Q: How does a nanobody grip a site where aromatic and aliphatic side chains lie among charged ones, so that covering a greasy patch risks burying a charge? The target is a DUF559 domain-containing protein from Alphaproteobacteria.

Target sequence: MRGPRAQPAQIERARTLRSTMTDAENRLWYHLRDRRLAGFKFVRQLPVAGYYADFACRDAMLIIEADGGQHAKQRDSVRDAALRQAGFTVLRFWNNDILGNTEGVLQTILHTLQPNE

Starting nanobody: QVQLVESGGGLVQAGGSLRLACIASGRTSSIKAMAWFRQAPGKEREFVAAIYLSDGSTYYGESVKGRFTISRDNAKNTVYLQMNRLKPEDTAVYFCAAAFVALRDVKEADYYPFWGQGTQVTVSS

A model of the two together, with the target as the first chain:
Amino acid sequence: MRGPRAQPAQIERARTLRSTMTDAENRLWYHLRDRRLAGFKFVRQLPVAGYYADFACRDAMLIIEADGGQHAKQRDSVRDAALRQAGFTVLRFWNNDILGNTEGVLQTILHTLQPNE
Amino acid sequence: QVQLVESGGGLVQAGGSLRLACIASGRTSSIKAMAWFRQAPGKEREFVAAIYLSDGSTYYGESVKGRFTISRDNAKNTVYLQMNRLKPEDTAVYFCAAAFVALRDVKEADYYPFWGQGTQVTVSS
Repeated sequence: MRGPRAQPAQIERARTLRSTMTDAENRLWYHLRDRRLAGFKFVRQLPVAGYYADFACRDAMLIIEADGGQHAKQRDSVRDAALRQAGFTVLRFWNNDILGNTEGVLQTILHTLQPNE
Repeated sequence: QVQLVESGGGLVQAGGSLRLACIASGRTSSIKAMAWFRQAPGKEREFVAAIYLSDGSTYYGESVKGRFTISRDNAKNTVYLQMNRLKPEDTAVYFCAAAFVALRDVKEADYYPFWGQGTQVTVSS
């Protein structure tokens, strides 16, 4: 099952957002790009349900979000509900974990990609 | 890698108490949180309780709040679930789970890569 297809204007906005990624997003992208994590293809800033998902694997219907730690819980809940209604599993990691515990983050993602291993 | 083994399940009458234990082994130094989930026949898996190993912070599902207590013994890599005032609705297989990350949502099972085989709890009327 694949996620929704992006429209041309959404593709251009996604390119802009990729050029301004944080240190945590760059660290995570280094490990996800080029099918480096168990051969799964991730893309950055995928337009889904009116939001831009930080990272997405359409083949696994998985979205990964990096978080700087200061969010209204209700805003995160509305966004995550919309992404899940579009069919995605959503994992959200603290930037401090991505930078300071990269291996733990990658193991959690891998578990979701391969739930029987 | 991490192995989790639950114990302490069984049959108990309504109003009774049970104490579940989950012993972690393997690469336990990477564990940041441990949790209990449960699943009754024909129902979706439900979050029960979680504890952060760094500061001991605890979290509970609404259906068990005030009746169940999660705790830990750092020296044994063991987490306990004290279940008081048990009801027939608490009947389920109880699973221990462990996570390697600080959790944004302790209730979301997808954040827990390691799981035990489960222990049956049956509460009779």

A: The starting design uses its CDR3 loop, combining side-chain packing with hydrogen bonds and salt bridges. Every structure here, and every gain, loss or tie, is computed rather than measured. Numbering runs sequentially along each chain, not by an antibody scheme.

Q: Would the CDR3 variant Arg104Leu outcompete the starting design?

A: Plausibly not; they look evenly matched, so arginine stays. It forms salt bridges with target Asp67 and Asp76 but sits near the positive target Arg92. Leucine loses the bridges and rests against target Arg92, Phe93 and Trp94. Packing and relief from repulsion may offset the loss.

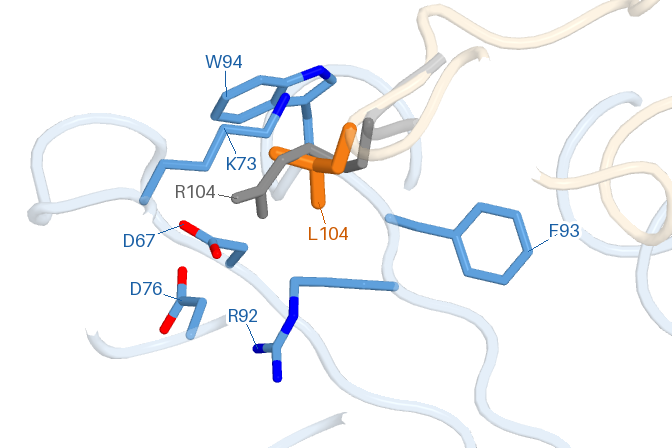
Arg104Leu near target Asp67, Asp76, Arg92 and Trp94, with the old side chain gray, the new one orange and target residues blue. In every panel, a dashed line is a polar contact in that particular model; the description keeps to bonds found in a majority of the models.

Q: Is Val101Tyr predicted to strengthen or weaken binding?

A: It is predicted to weaken it greatly. Valine nestles against target Gly104 and Val105, whereas the variant has no reliable placement. The ring is probably too large for that spot, and valine stays.

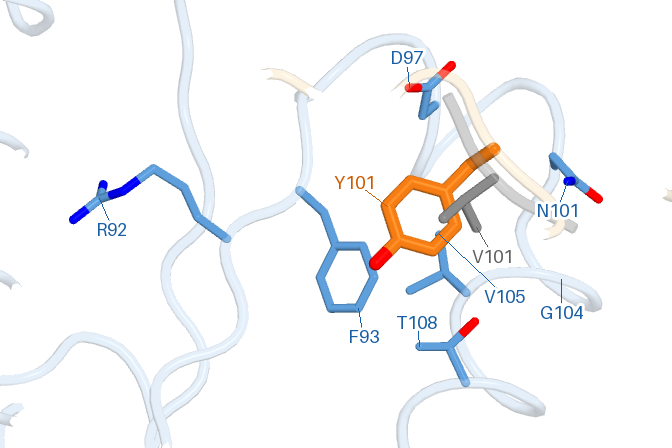
Val101Tyr near target Phe93, Gly104 and Val105.

Q: Would you keep Asp110Glu or drop it?

A: Either way; predicted binding hardly shifts, so aspartate stays. It lies against target Thr89, while the longer glutamate, with the same charge, only grazes target Leu91.

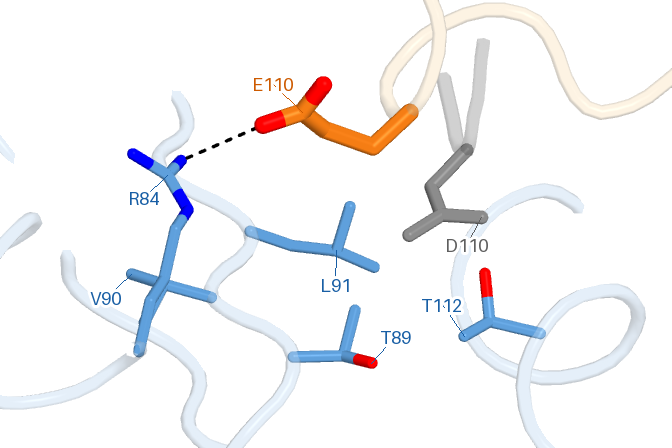
Asp110Glu near target Thr89 and Leu91.

Q: Which direction does binding move with Asp110Asn?

A: Upward, by prediction, and this becomes the working design. The residue leaves target Thr89 for target Thr112, where it packs and makes a backbone hydrogen bond. Losing the charge may allow that shift.

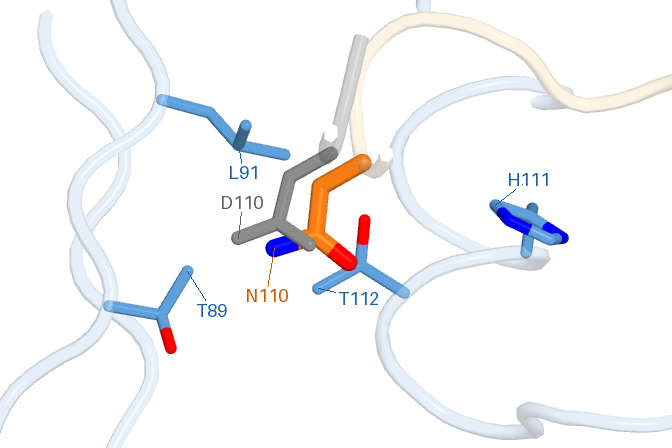
Asp110Asn near target Thr89 and Thr112.

Q: Tell me whether Tyr111Leu/Tyr112Arg gains or loses affinity.

A: It loses a great deal of predicted affinity. Binder Tyr111 covers target Leu91 and Phe93 and hydrogen-bonds to the backbone of target Arg92, while binder Tyr112 makes a backbone hydrogen bond with target His111. The variant docks unconvincingly, and neither change can be blamed alone.

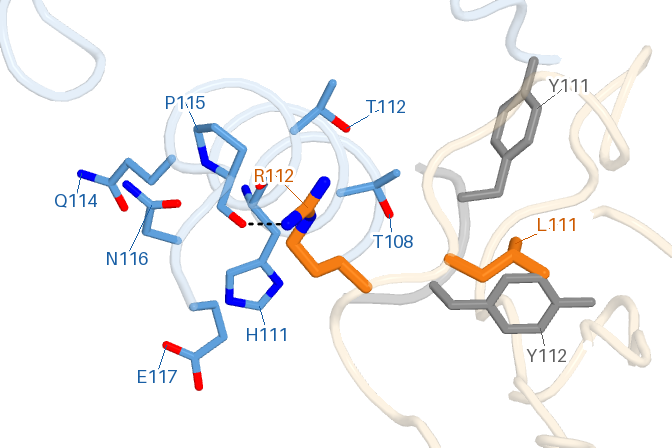
Tyr111Leu/Tyr112Arg near target Thr108, His111 and Thr112.

Q: Would Val101Asn/Arg104His outcompete the working design?

A: No, plausibly it would lose badly, and no dependable complex emerges. Asparagine puts a polar group where valine meets target Phe93, Gly104 and Val105, and histidine likely gives up the salt bridge to target Asp67. Either could contribute.

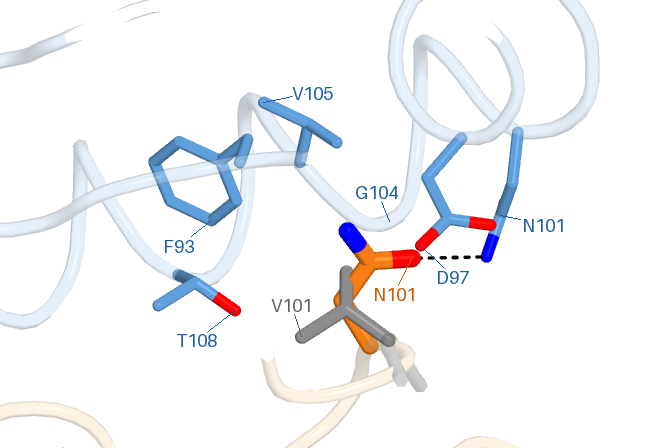
Val101Asn near target Phe93, Gly104 and Val105.

Q: Is Asn110Asp/Tyr111Glu predicted to strengthen or weaken binding?

A: It is predicted to weaken it. Both positions lose steady contact, and the binder shifts, bringing its Arg27 against target Gln107 and its Phe114 against target His111. These contacts apparently cannot replace the lost packing and hydrogen bonds.

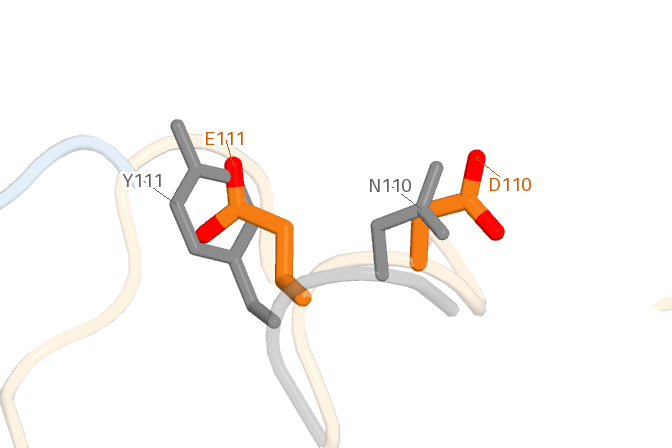
Asn110Asp/Tyr111Glu, with the old binder laid onto the new pose.

Q: Would you keep Asn110Thr/Tyr111His?

A: Drop it; predicted binding suffers severely, with no trustworthy bound arrangement. Histidine may be too short and polar to replace tyrosine on target Leu91 and Phe93, but threonine could also disturb the contact with target Thr112.

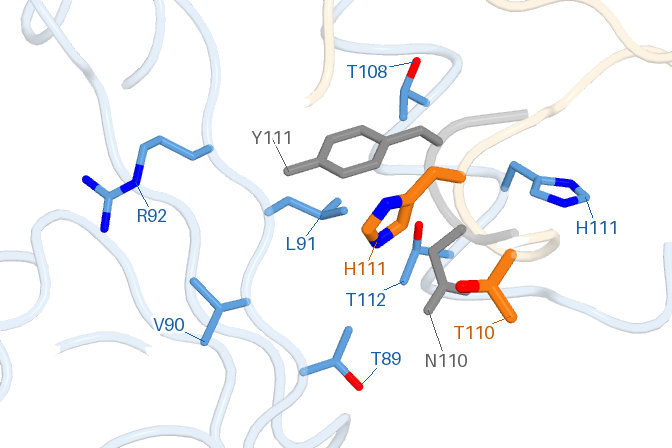
Asn110Thr/Tyr111His near target Leu91, Arg92 and Thr112.

Q: Which way does binding move with Arg104Tyr?

A: Upward in the model, so tyrosine joins the working design. The salt bridge to target Asp67 goes, but packing against target Arg92 and Trp94 remains, without the charge repulsion. Since uncharged leucine only ties in its trial, the aromatic ring or its hydroxyl probably adds something.

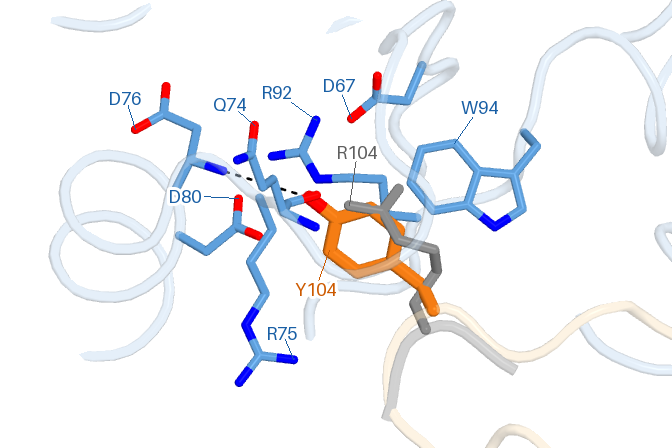
Arg104Tyr near target Asp67, Arg92 and Trp94.

Q: Does Pro113Val gain or lose affinity?

A: It gains predicted affinity and is carried forward. Proline touches target His111, while valine reaches both that residue and target Thr108. Its branched side chain seems to cover more of the helix.

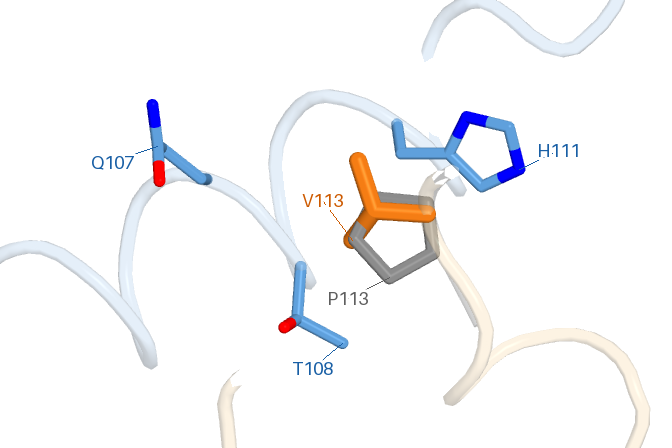
Pro113Val near target Thr108 and His111.

Q: Would Leu103Pro/Glu108Asp outcompete the working design?

A: Yes, plausibly it would, and both changes stay. Position 103 loses a faint contact with target Trp94, and position 108 goes from brushing target Leu91 to brushing target Arg84 and Val90. Binder Ala102 also loses its backbone hydrogen bond to target Asp97. These contacts do not explain the gain.

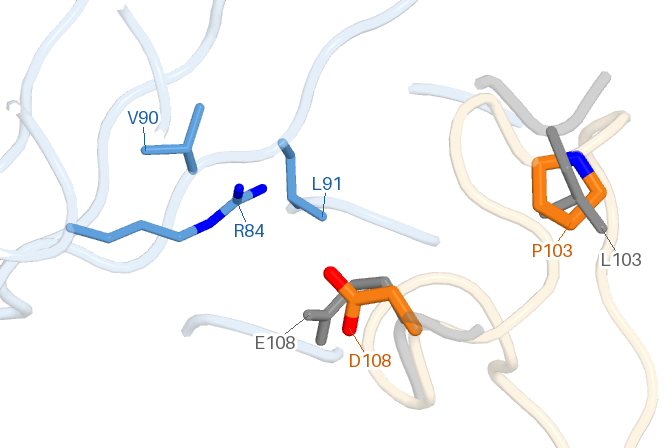
Leu103Pro/Glu108Asp near target Arg84, Val90 and Leu91.

Q: Is Ala102Pro expected to strengthen or weaken binding?

A: Neither; predicted binding stays about the same, and alanine remains. Both residues only skim target Asp97, and a new contact between that aspartate and binder Val101 brings no evident benefit.

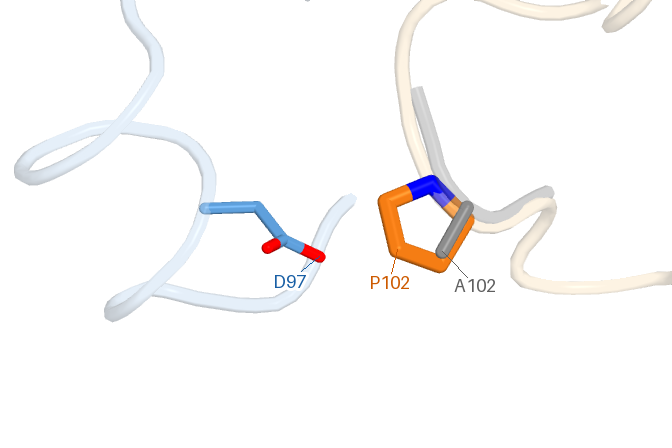
Ala102Pro near target Asp97.

Q: Would you keep Phe100Lys/Tyr111Trp or drop it?

A: Drop it; modelled binding suffers. Lysine keeps phenylalanine's contacts and adds a salt bridge to target Glu103 and a hydrogen bond to target Gln107. Tryptophan still packs but lacks tyrosine's bond to the target Arg92 backbone, and binder Asn110 loses its bond to target Thr112. Those losses may outweigh the additions.

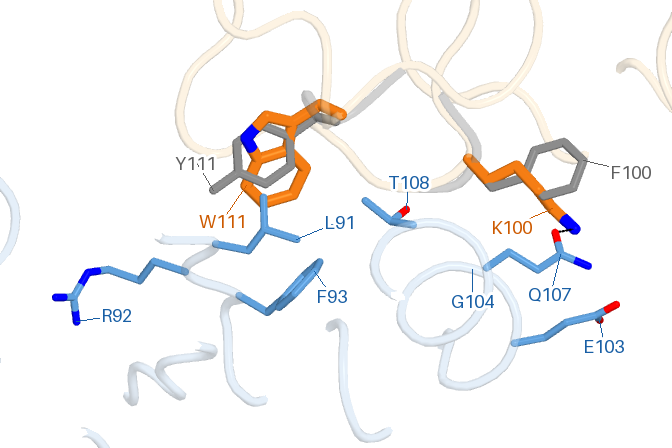
Phe100Lys/Tyr111Trp near target Arg92, Phe93, Glu103 and Gln107.

Q: Which direction does binding move with Val106Thr?

A: Nowhere; the prediction stays flat, and valine is retained. Neither side chain makes lasting contact with the target.

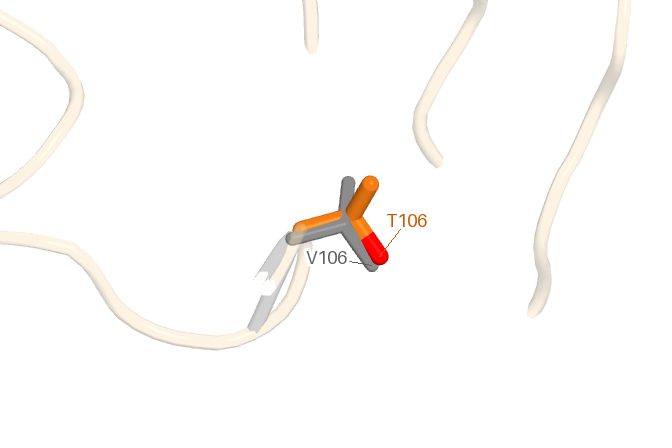
Close-up of Val106Thr.

Q: Tell me whether Tyr104His/Tyr111Asn gains or loses affinity.

A: Predicted affinity falls sharply. In the working design, Tyr104 now hydrogen-bonds to target Asp67 and Asp76; histidine keeps the packing but only the first bond. Asparagine gives up binder Tyr111's packing and hydrogen bond, merely grazing target Leu91 and Thr108. A new salt bridge from binder Asp108 to target Arg84 does not appear to compensate.

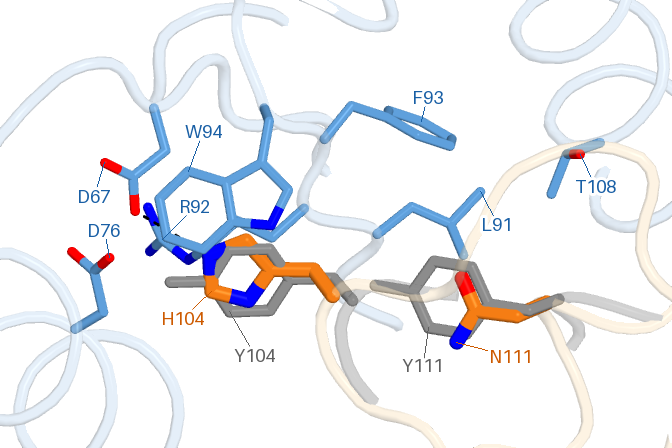
Tyr104His/Tyr111Asn near target Asp67, Asp76, Leu91 and Phe93.

Q: Would Tyr111Arg/Tyr112Glu outcompete the working design?

A: No, plausibly it would lose by a wide margin, and its position on the target is uncertain. Arginine may suit the nonpolar target Leu91 and Phe93 poorly, and glutamate could unsettle the backbone bond to target His111.

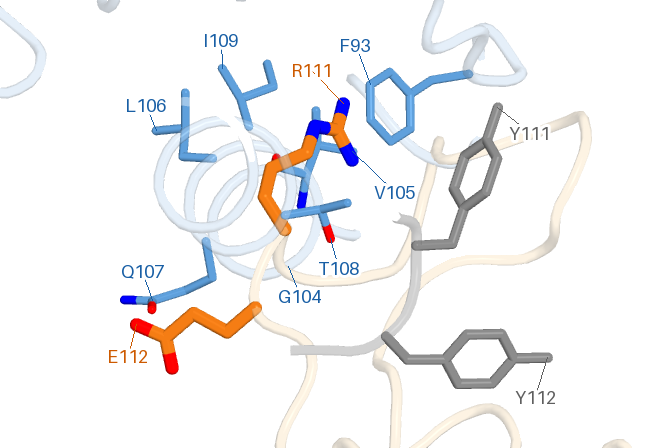
Tyr111Arg/Tyr112Glu laid onto the earlier design's pose, near target Phe93 and Thr108.

Q: Is Phe100Leu/Ala102Pro predicted to strengthen or weaken binding?

A: It is predicted to strengthen it, and both changes are kept. Like phenylalanine, leucine lies against target Gln107 and makes a backbone hydrogen bond with target Asn101, while position 102 still skims target Asp97. Ala102Pro alone is neutral, which points to leucine or the pairing, though the contacts do not show why.

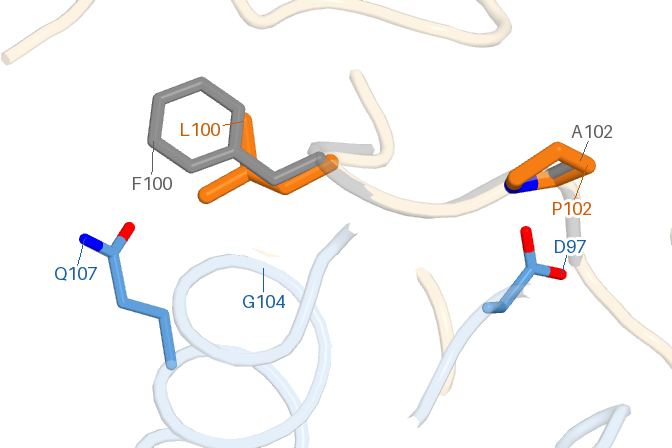
Phe100Leu/Ala102Pro near target Asp97, Gly104 and Gln107.

Q: Which design is best overall?

A: The one carrying Phe100Leu/Ala102Pro/Leu103Pro/Arg104Tyr/Glu108Asp/Asp110Asn/Pro113Val. It is predicted to bind far better than the start, with a confidently modelled interface.

Final sequence: QVQLVESGGGLVQAGGSLRLACIASGRTSSIKAMAWFRQAPGKEREFVAAIYLSDGSTYYGESVKGRFTISRDNAKNTVYLQMNRLKPEDTAVYFCAAALVPPYDVKDANYYVFWGQGTQVTVSS

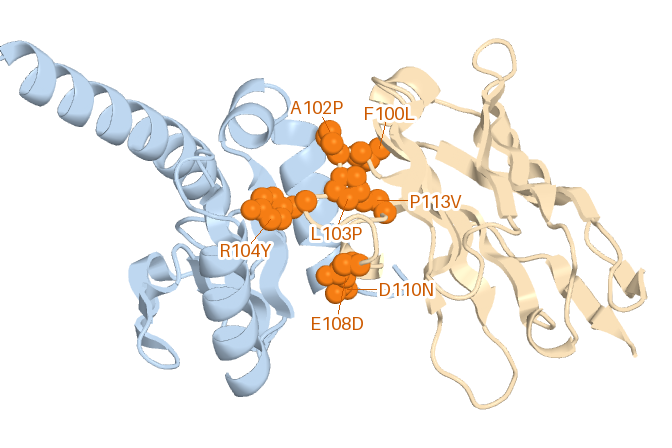
The final complex, with the target pale blue, the binder pale orange and side chains that differ from the start as orange spheres.

Q: What does this target want from a binder?

A: The predictions favor a CDR3 with two tyrosines that both pack and hydrogen-bond. Binder Tyr104 lies against target Arg92 and Trp94 and bonds to target Asp67 and Asp76. Binder Tyr111 covers target Leu91 and Phe93 and bonds to the backbone between them.

Along the target helix, they favor compact valines at binder positions 101 and 113. Binder Leu100, the uncharged Asn110 and Tyr112 add backbone hydrogen bonds to target Asn101, Thr112 and His111, respectively.

They argue against a bulky ring at binder position 101, an acid at 110 and replacing Tyr111, although every trial there includes a second change. Extra salt bridges do not rescue the variants that gain them, and the favored interface rests on close packing and hydrogen bonds from uncharged binder residues.